A phenylalanine sits among the aliphatic side chains of the first helix in our target, a helix-turn-helix type 11 domain-containing protein from Nitritalea halalkaliphila. The site extends from this helix to a further helix and a long strand.

The target sequence, possibly one domain of the protein: MPMELFLQIERIKFLNQLLLQENTGPPEALAARLGISRSKLYAILEELRDIGLEIQYSRRRQTFYFQEGSRLQLEVHIRIIKKNRASA

The starting design, a 78-residue minibinder: PSAEELVDELLDFLESGEFEKSLTGDDDEEFEAVKKFFKKLEEIYSKLSPSGKEKFKKLLDENIEISFTIKPVKEKDD

That phenylalanine, Phe6, meets the binder's second helix, while the binder's strand pairs with the target's from Arg71 to Arg79. Each step edits the incumbent, the best design so far. All structures and rankings here come from computation, and no affinity has been measured.

## Step 1: Leu14Met

Leu14, in the binder's first helix, rests against the target's Ile78 and Ile80. With methionine there, the design ranks about the same, and the incumbent stays. Methionine reaches both isoleucines, so one hydrophobic chain seems to stand in for the other.

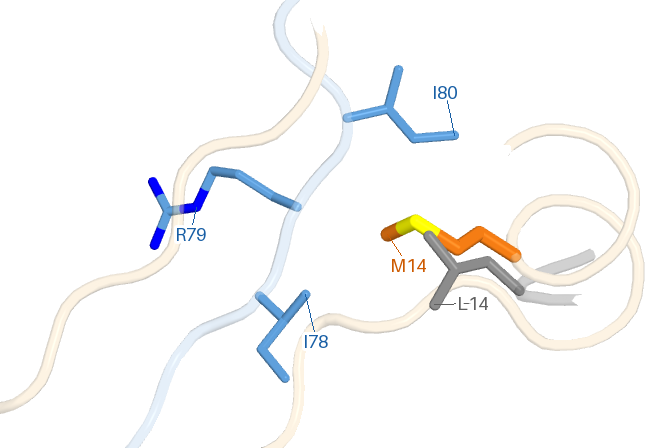
Leu14Met beside target Ile78, Arg79 and Ile80, with the old side chain gray, the new one orange and target residues blue. The close-ups each come from a single predicted structure, whose polar contacts are dashed; a bond that most other predictions lack is treated as absent in the text.

## Step 2: Gly25Leu

Gly25, in a binder loop, only grazes the target's Lys13 and Leu74. Leucine leaves predicted binding essentially unchanged and is not kept. It contacts target Ile9, Leu74 and Val76 and forms a backbone hydrogen bond with Leu74; why these additions bring no gain is unclear.

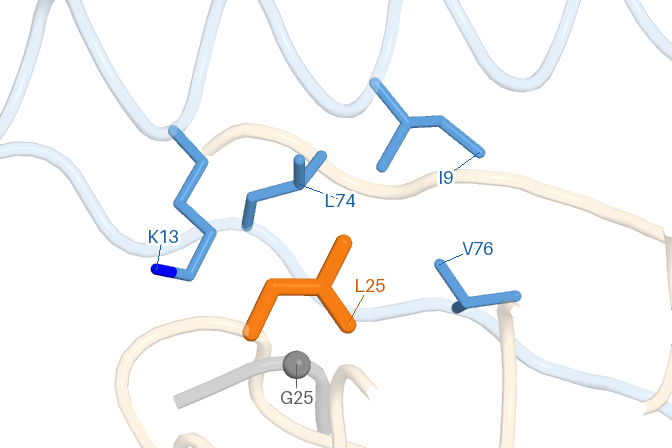
Gly25Leu with target Ile9, Lys13, Leu74 and Val76.

## Step 3: Phe68Tyr

Phe68, on the binder's strand, lies against target Ile9 and Val76. Adding a hydroxyl to its ring is predicted to strengthen binding, and this design becomes the incumbent. Tyrosine contacts target Leu5, Ile9 and Leu74, while the neighbouring binder Thr69 gains a hydrogen bond to target His77. The ring may sit better between the target's helix and strand.

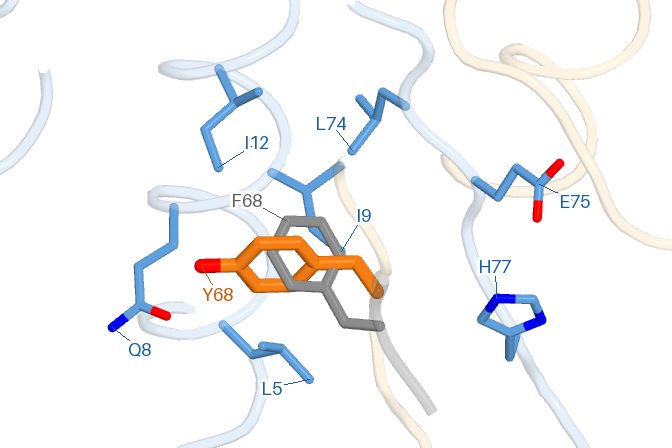
Phe68Tyr among target Leu5, Gln8, Ile9, Ile12, Leu74, Glu75 and His77.

## Step 4: Phe38Ile and Glu75Gln

Phe38, in the binder's second helix, touches target Pro2, Leu5, Phe6 and Ile9; binder Glu75 forms a salt bridge with target Arg71. The double edit ranks lower and is dropped. Ile38 reaches only Phe6, and Gln75 stays against Arg71 without the charge pairing. Losing either the ring or the salt bridge could be responsible.

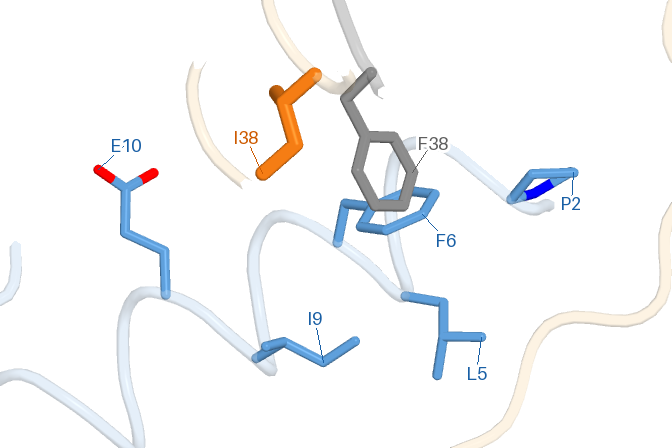
Phe38Ile facing target Pro2, Leu5, Phe6, Ile9 and Glu10.

## Step 5: Gly25Thr and Ile70Met

In the incumbent, Gly25 hydrogen-bonds through its backbone to target Lys13 and Leu74, and the strand residue Ile70 nestles among target Ile12, Leu48, Ile51 and Leu72. Together the edits rank higher, and both carry forward. Thr25 adds a hydrogen bond to the backbone of Leu74, while Met70 trades Ile51 for target Glu47. A better anchored loop or a more adaptable hydrophobic side chain could explain the gain, but neither edit is tested alone.

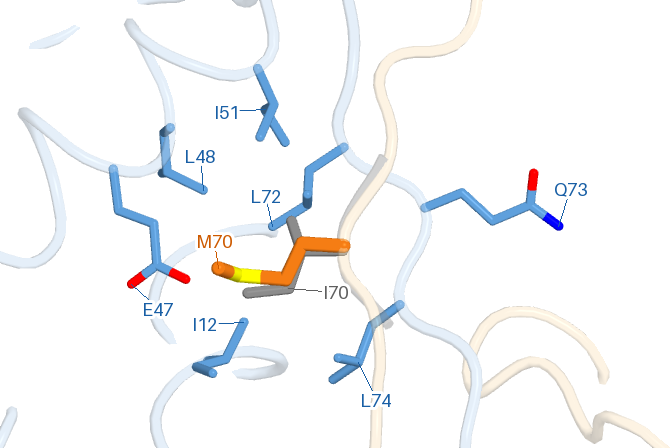
Ile70Met amid target Ile12, Glu47, Leu48, Ile51 and Leu72 through Leu74.

## Step 6: Met70Lys and Val73Glu

On the binder's strand, Met70 contacts target Ile12, Glu47, Leu48 and Leu72, while Val73 pairs with the backbone of target Arg71 and touches Gln73. Charging both positions is predicted to weaken binding, so the incumbent stands. The pose shifts: Lys70 moves to target Gly52, Leu53 and Ser70, Glu73 pairs with target Gly69, and several original backbone bonds between the strands disappear. Lysine probably suits the largely hydrophobic pocket poorly, though Glu73 may contribute.

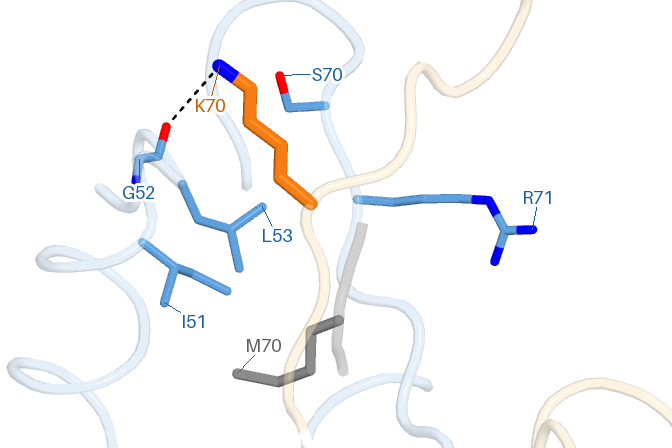
Met70Lys near target Ile51, Gly52, Leu53, Ser70 and Arg71, with the old binder overlaid on the new pose.

## Step 7: Ser22Pro, Thr24Asn and Lys57Leu

In the binder's loop, Ser22 hydrogen-bonds to target His77 and Thr24 skims target Gln73 through Glu75. Lys57, in the binder's third helix, touches target Met1. The triple edit ranks higher and becomes the incumbent. Pro22 lies against target Glu75 and His77, Asn24 remains peripheral, and Leu57 meets target Pro2. Proline may stiffen the loop and leucine may improve nonpolar contact, but their shares cannot be separated.

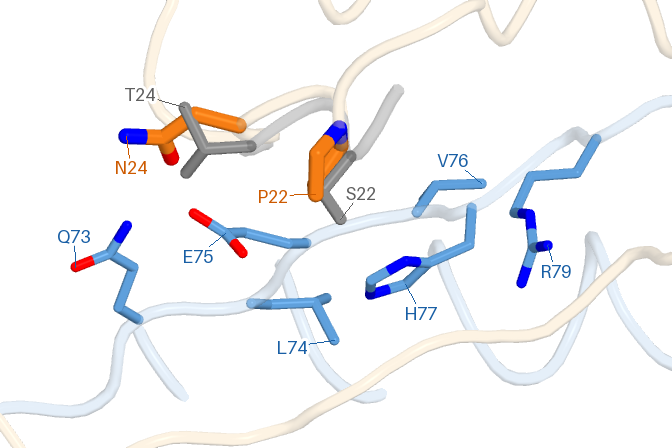
Ser22Pro and Thr24Asn along target Gln73 through His77 and Arg79.

## Step 8: Lys35Gln and Ser51Lys

Binder Lys35 leans on target Phe6, whereas Ser51, in the third helix, has no lasting contact with the target. The ranking hardly moves, and neither edit is kept. Gln35 still meets Phe6 and Lys51 finds no steady partner, suggesting that position 35 can do without its charge.

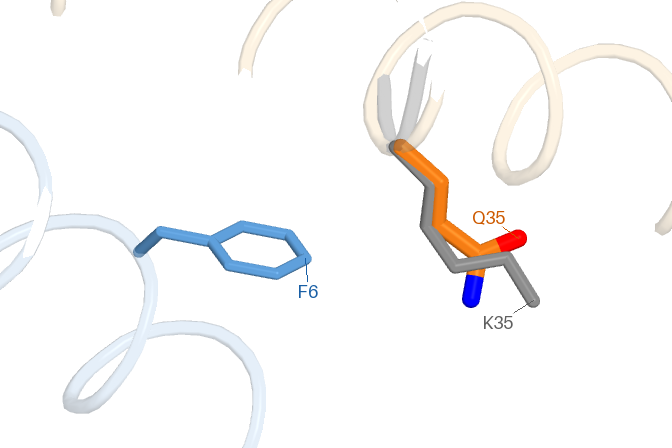
Lys35Gln next to target Phe6.

## Step 9: Leu14Met, Glu15Ile and Lys74Tyr

In the binder's first helix, Leu14 touches target Ile78 and Ile80, and Glu15 touches Ile80; the strand's Lys74 brushes target Gly69. The result ranks level with the incumbent, which stays. Met14 adds target Arg79, Ile15 keeps Ile80, and Tyr74 meets target Ser70 and hydrogen-bonds to the backbone of Gly52. These additions may be too peripheral to matter.

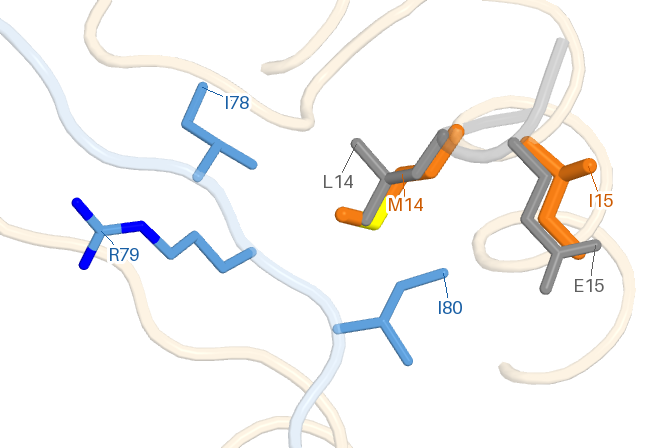
Leu14Met and Glu15Ile beside target Ile78, Arg79 and Ile80.

## Step 10: Leu41His and Asp61Glu

Leu41, in the binder's second helix, sits against target Pro2, and Asp61, in the third, scarcely reaches target Ile81. This design ranks far lower and is discarded. His41 has no stable target contact, Glu61 remains marginal, and binder Phe31 and Val34 lose target Lys13 and Val76, respectively. A polar ring replacing leucine plausibly unsettles the second helix, although that edit is not isolated.

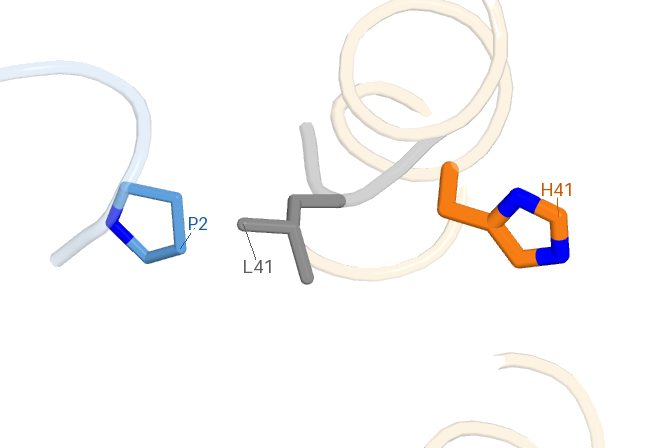
Leu41His with target Pro2.

## Step 11: Tyr68Ile

The incumbent's Tyr68 spans target Leu5, Gln8, Ile9, Ile12 and Leu74. Isoleucine is predicted to weaken binding, so tyrosine stays. Ile68 retains only Leu5 and Ile9, and binder Thr69 loses its hold on target His77. The shorter, branched side chain apparently cannot bridge the target's helix and strand as either aromatic residue does.

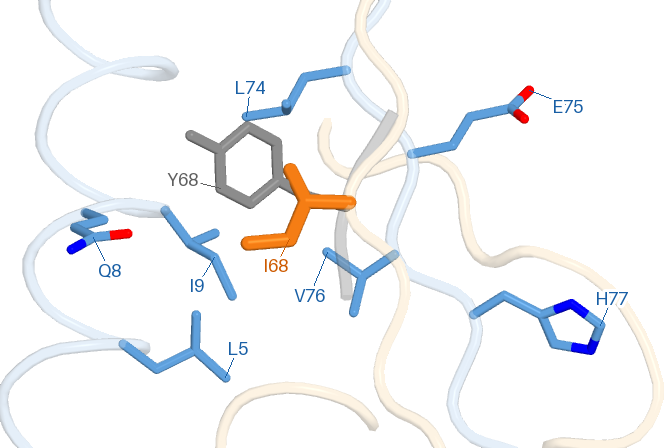
Tyr68Ile among target Leu5, Gln8, Ile9 and Leu74 through His77.

## Step 12: Leu23Phe and Asn24Lys

In the binder's loop, Leu23 shares a backbone hydrogen bond with target Val76, and Asn24 lightly touches target Gln73 through Glu75. Predicted binding is much the same after the edits, and they are set aside. Phe23 keeps the bond and contacts target Val76 and Ile78, while Lys24 rests on Glu75. The backbone pairing may matter more here than added bulk.

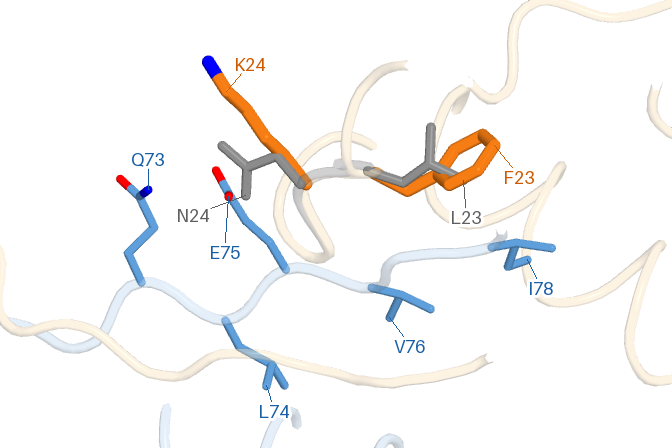
Leu23Phe and Asn24Lys along target Gln73 through Val76 and Ile78.

## Step 13: Glu65Ala

Glu65, on the binder's strand, makes both a backbone hydrogen bond and a salt bridge with target Arg79, and touches Ile81. Alanine ranks about equally, leaving the incumbent in place. It preserves the backbone bond and the Ile81 contact, so the salt bridge looks dispensable, perhaps because water competes for those charges.

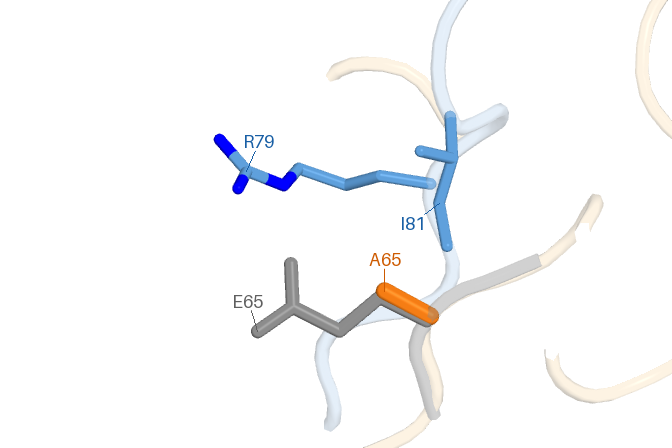
Glu65Ala opposite target Arg79 and Ile81.

## Step 14: Phe19Met, Val34Ile and Glu42Asp

The binder's loop residue Phe19 touches target Ile78; in its second helix, Val34 meets target Phe6 and Val76, and Glu42 meets target Met3. The rank holds steady and the incumbent remains. Met19 largely lets go of Ile78, but Ile34 and Asp42 keep their partners, which probably preserves the helix's fit.

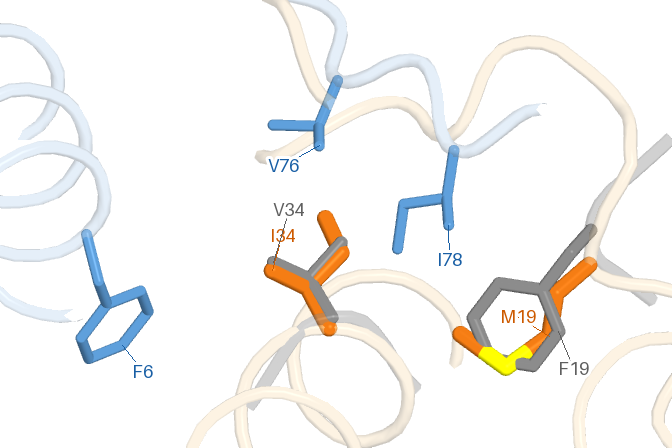
Val34Ile and Phe19Met with target Phe6, Val76 and Ile78.

## Step 15: Asp26Glu

Asp26, in the binder's loop, forms a salt bridge with target Arg71. Lengthening it makes no clear difference to predicted binding, and aspartate stays. Glu26 maintains the bridge and adds a hydrogen bond to target Asn16, a gain possibly offset by the cost of ordering a longer side chain.

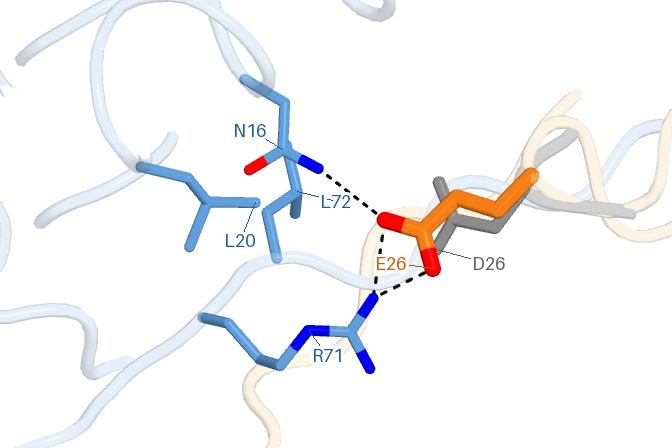
Asp26Glu near target Asn16, Leu20, Arg71 and Leu72.

## Step 16: Leu23Ile, Phe38Leu and Glu42Asp

Binder Leu23 pairs with the backbone of target Val76, Phe38 covers target Pro2, Phe6 and Ile9, and Glu42 touches target Met3. The combination ranks lower and is rejected. Ile23 keeps its bond, but Leu38 reaches only Phe6, Asp42 just grazes target Met1, and binder Phe31 and Lys35 lose Phe6. As in step 4, suspicion falls on removing the ring at 38, though other edits again accompany it.

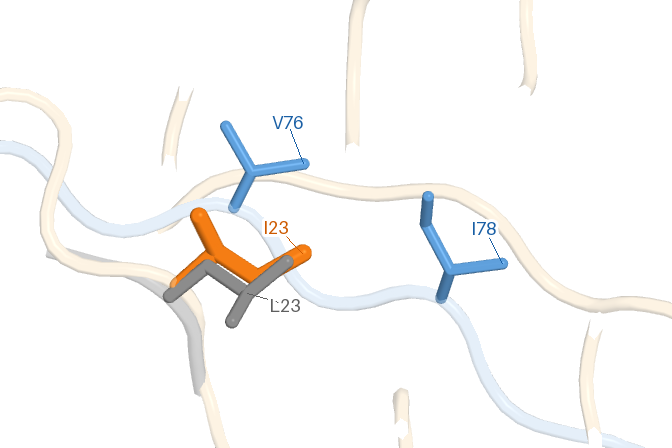
Leu23Ile beside target Val76 and Ile78.

## Step 17: Asp26Met, Phe38Tyr and Lys71Arg

Binder Asp26 and Lys71 form salt bridges with target Arg71 and Glu75, respectively, and Phe38 contacts target Pro2, Phe6 and Ile9. The variant ranks alongside the incumbent without replacing it. Met26 exchanges its bridge for contact with target Gln17, the new arginine retains the bridge to Glu75, and Tyr38 meets target Met3 and Phe6. Since tyrosine also gives up Pro2 and Ile9, an aromatic ring beside Phe6 may count for more than those contacts.

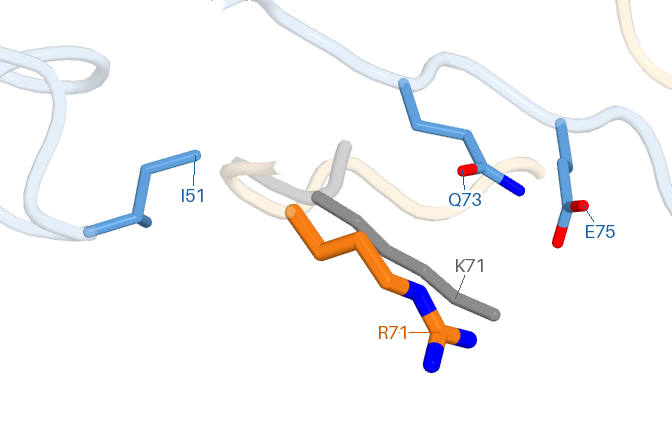
Lys71Arg with target Ile51, Gln73 and Glu75.

## Step 18: Lys35Pro

Lys35 touches target Phe6 from within the binder's second helix. Proline is predicted to weaken binding and is not adopted. It still meets Phe6, but binder Phe31 loses that ring and Glu42 loses target Met3. Unlike lysine or glutamine, proline lacks a backbone amide hydrogen, so it likely distorts the helix.

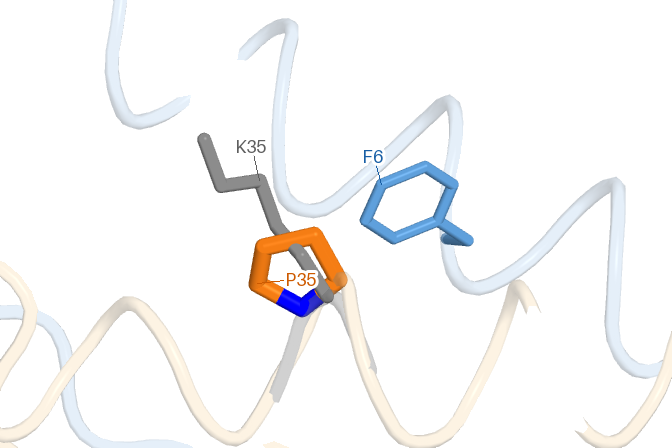
Lys35Pro next to target Phe6.

## Step 19: Leu60Phe, Asp61Leu and Lys74Glu

Binder Leu60 and Asp61, in the third helix, and Lys74, on the strand, make only glancing contact with target Pro2, Ile81 and Gly69, respectively. Editing all three leaves the rank about where it was, and the incumbent is retained. Phe60 settles against Pro2 while the other two remain marginal, suggesting that these positions contribute little.

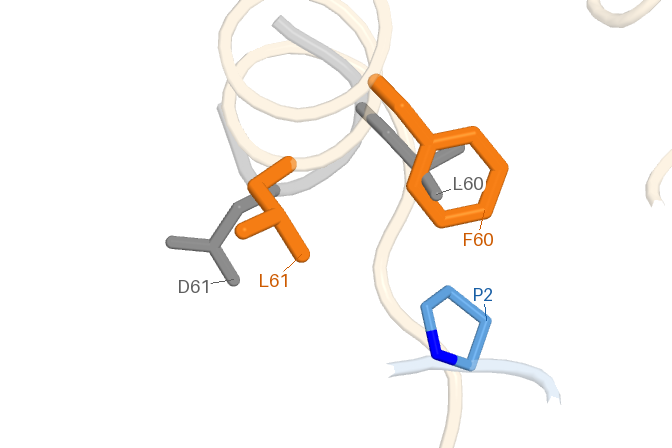
Leu60Phe and Asp61Leu with target Pro2.

## What this target wants

The best design is the one from step 7, which carries Ser22Pro, Thr24Asn, Gly25Thr, Lys57Leu, Phe68Tyr and Ile70Met. It ranks far higher than the start, and its interface is predicted with confidence.

Its sequence: PSAEELVDELLDFLESGEFEKPLNTDDDEEFEAVKKFFKKLEEIYSKLSPSGKEKFLKLLDENIEISYTMKPVKEKDD

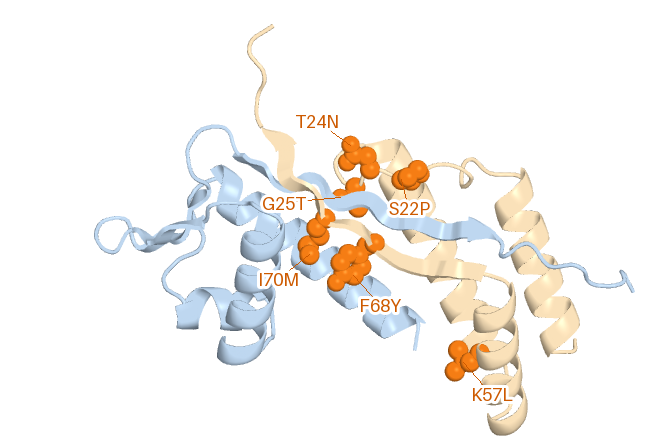
The final complex, with the target pale blue, the binder pale orange and side chains that differ from the start as orange spheres.

The predictions favor a binder that holds the target's strand through backbone hydrogen bonds. Binder positions 63, 65, 67, 69, 71 and 73 pair along it from target Ile81 to Arg71, while loop positions 23 and 25 bond to target Val76 and Leu74.

On that framework, the predictions favor tyrosine at binder position 68, spanning the target's helix and strand; it is the only improvement traced to a single edit. Position 70 appears to suit a hydrophobic side chain such as methionine, facing target Ile12, Leu48 and Leu72. Around target Phe6 and Pro2, the preferred arrangement is an intact binder helix with nonpolar residues at 31 and 34, an aromatic ring at 38 and leucine at 41. Binder Pro22, Asn24, Thr25 and Leu57 are supported only as parts of combinations.

The changes to avoid, by these predictions, are proline at binder position 35 and isoleucine at 68. Combined edits also argue against aliphatic replacements at 38, histidine at 41, and charging 70 and 73 together. Extra peripheral contacts earn little, and the salt bridge at 65 can go with little predicted cost.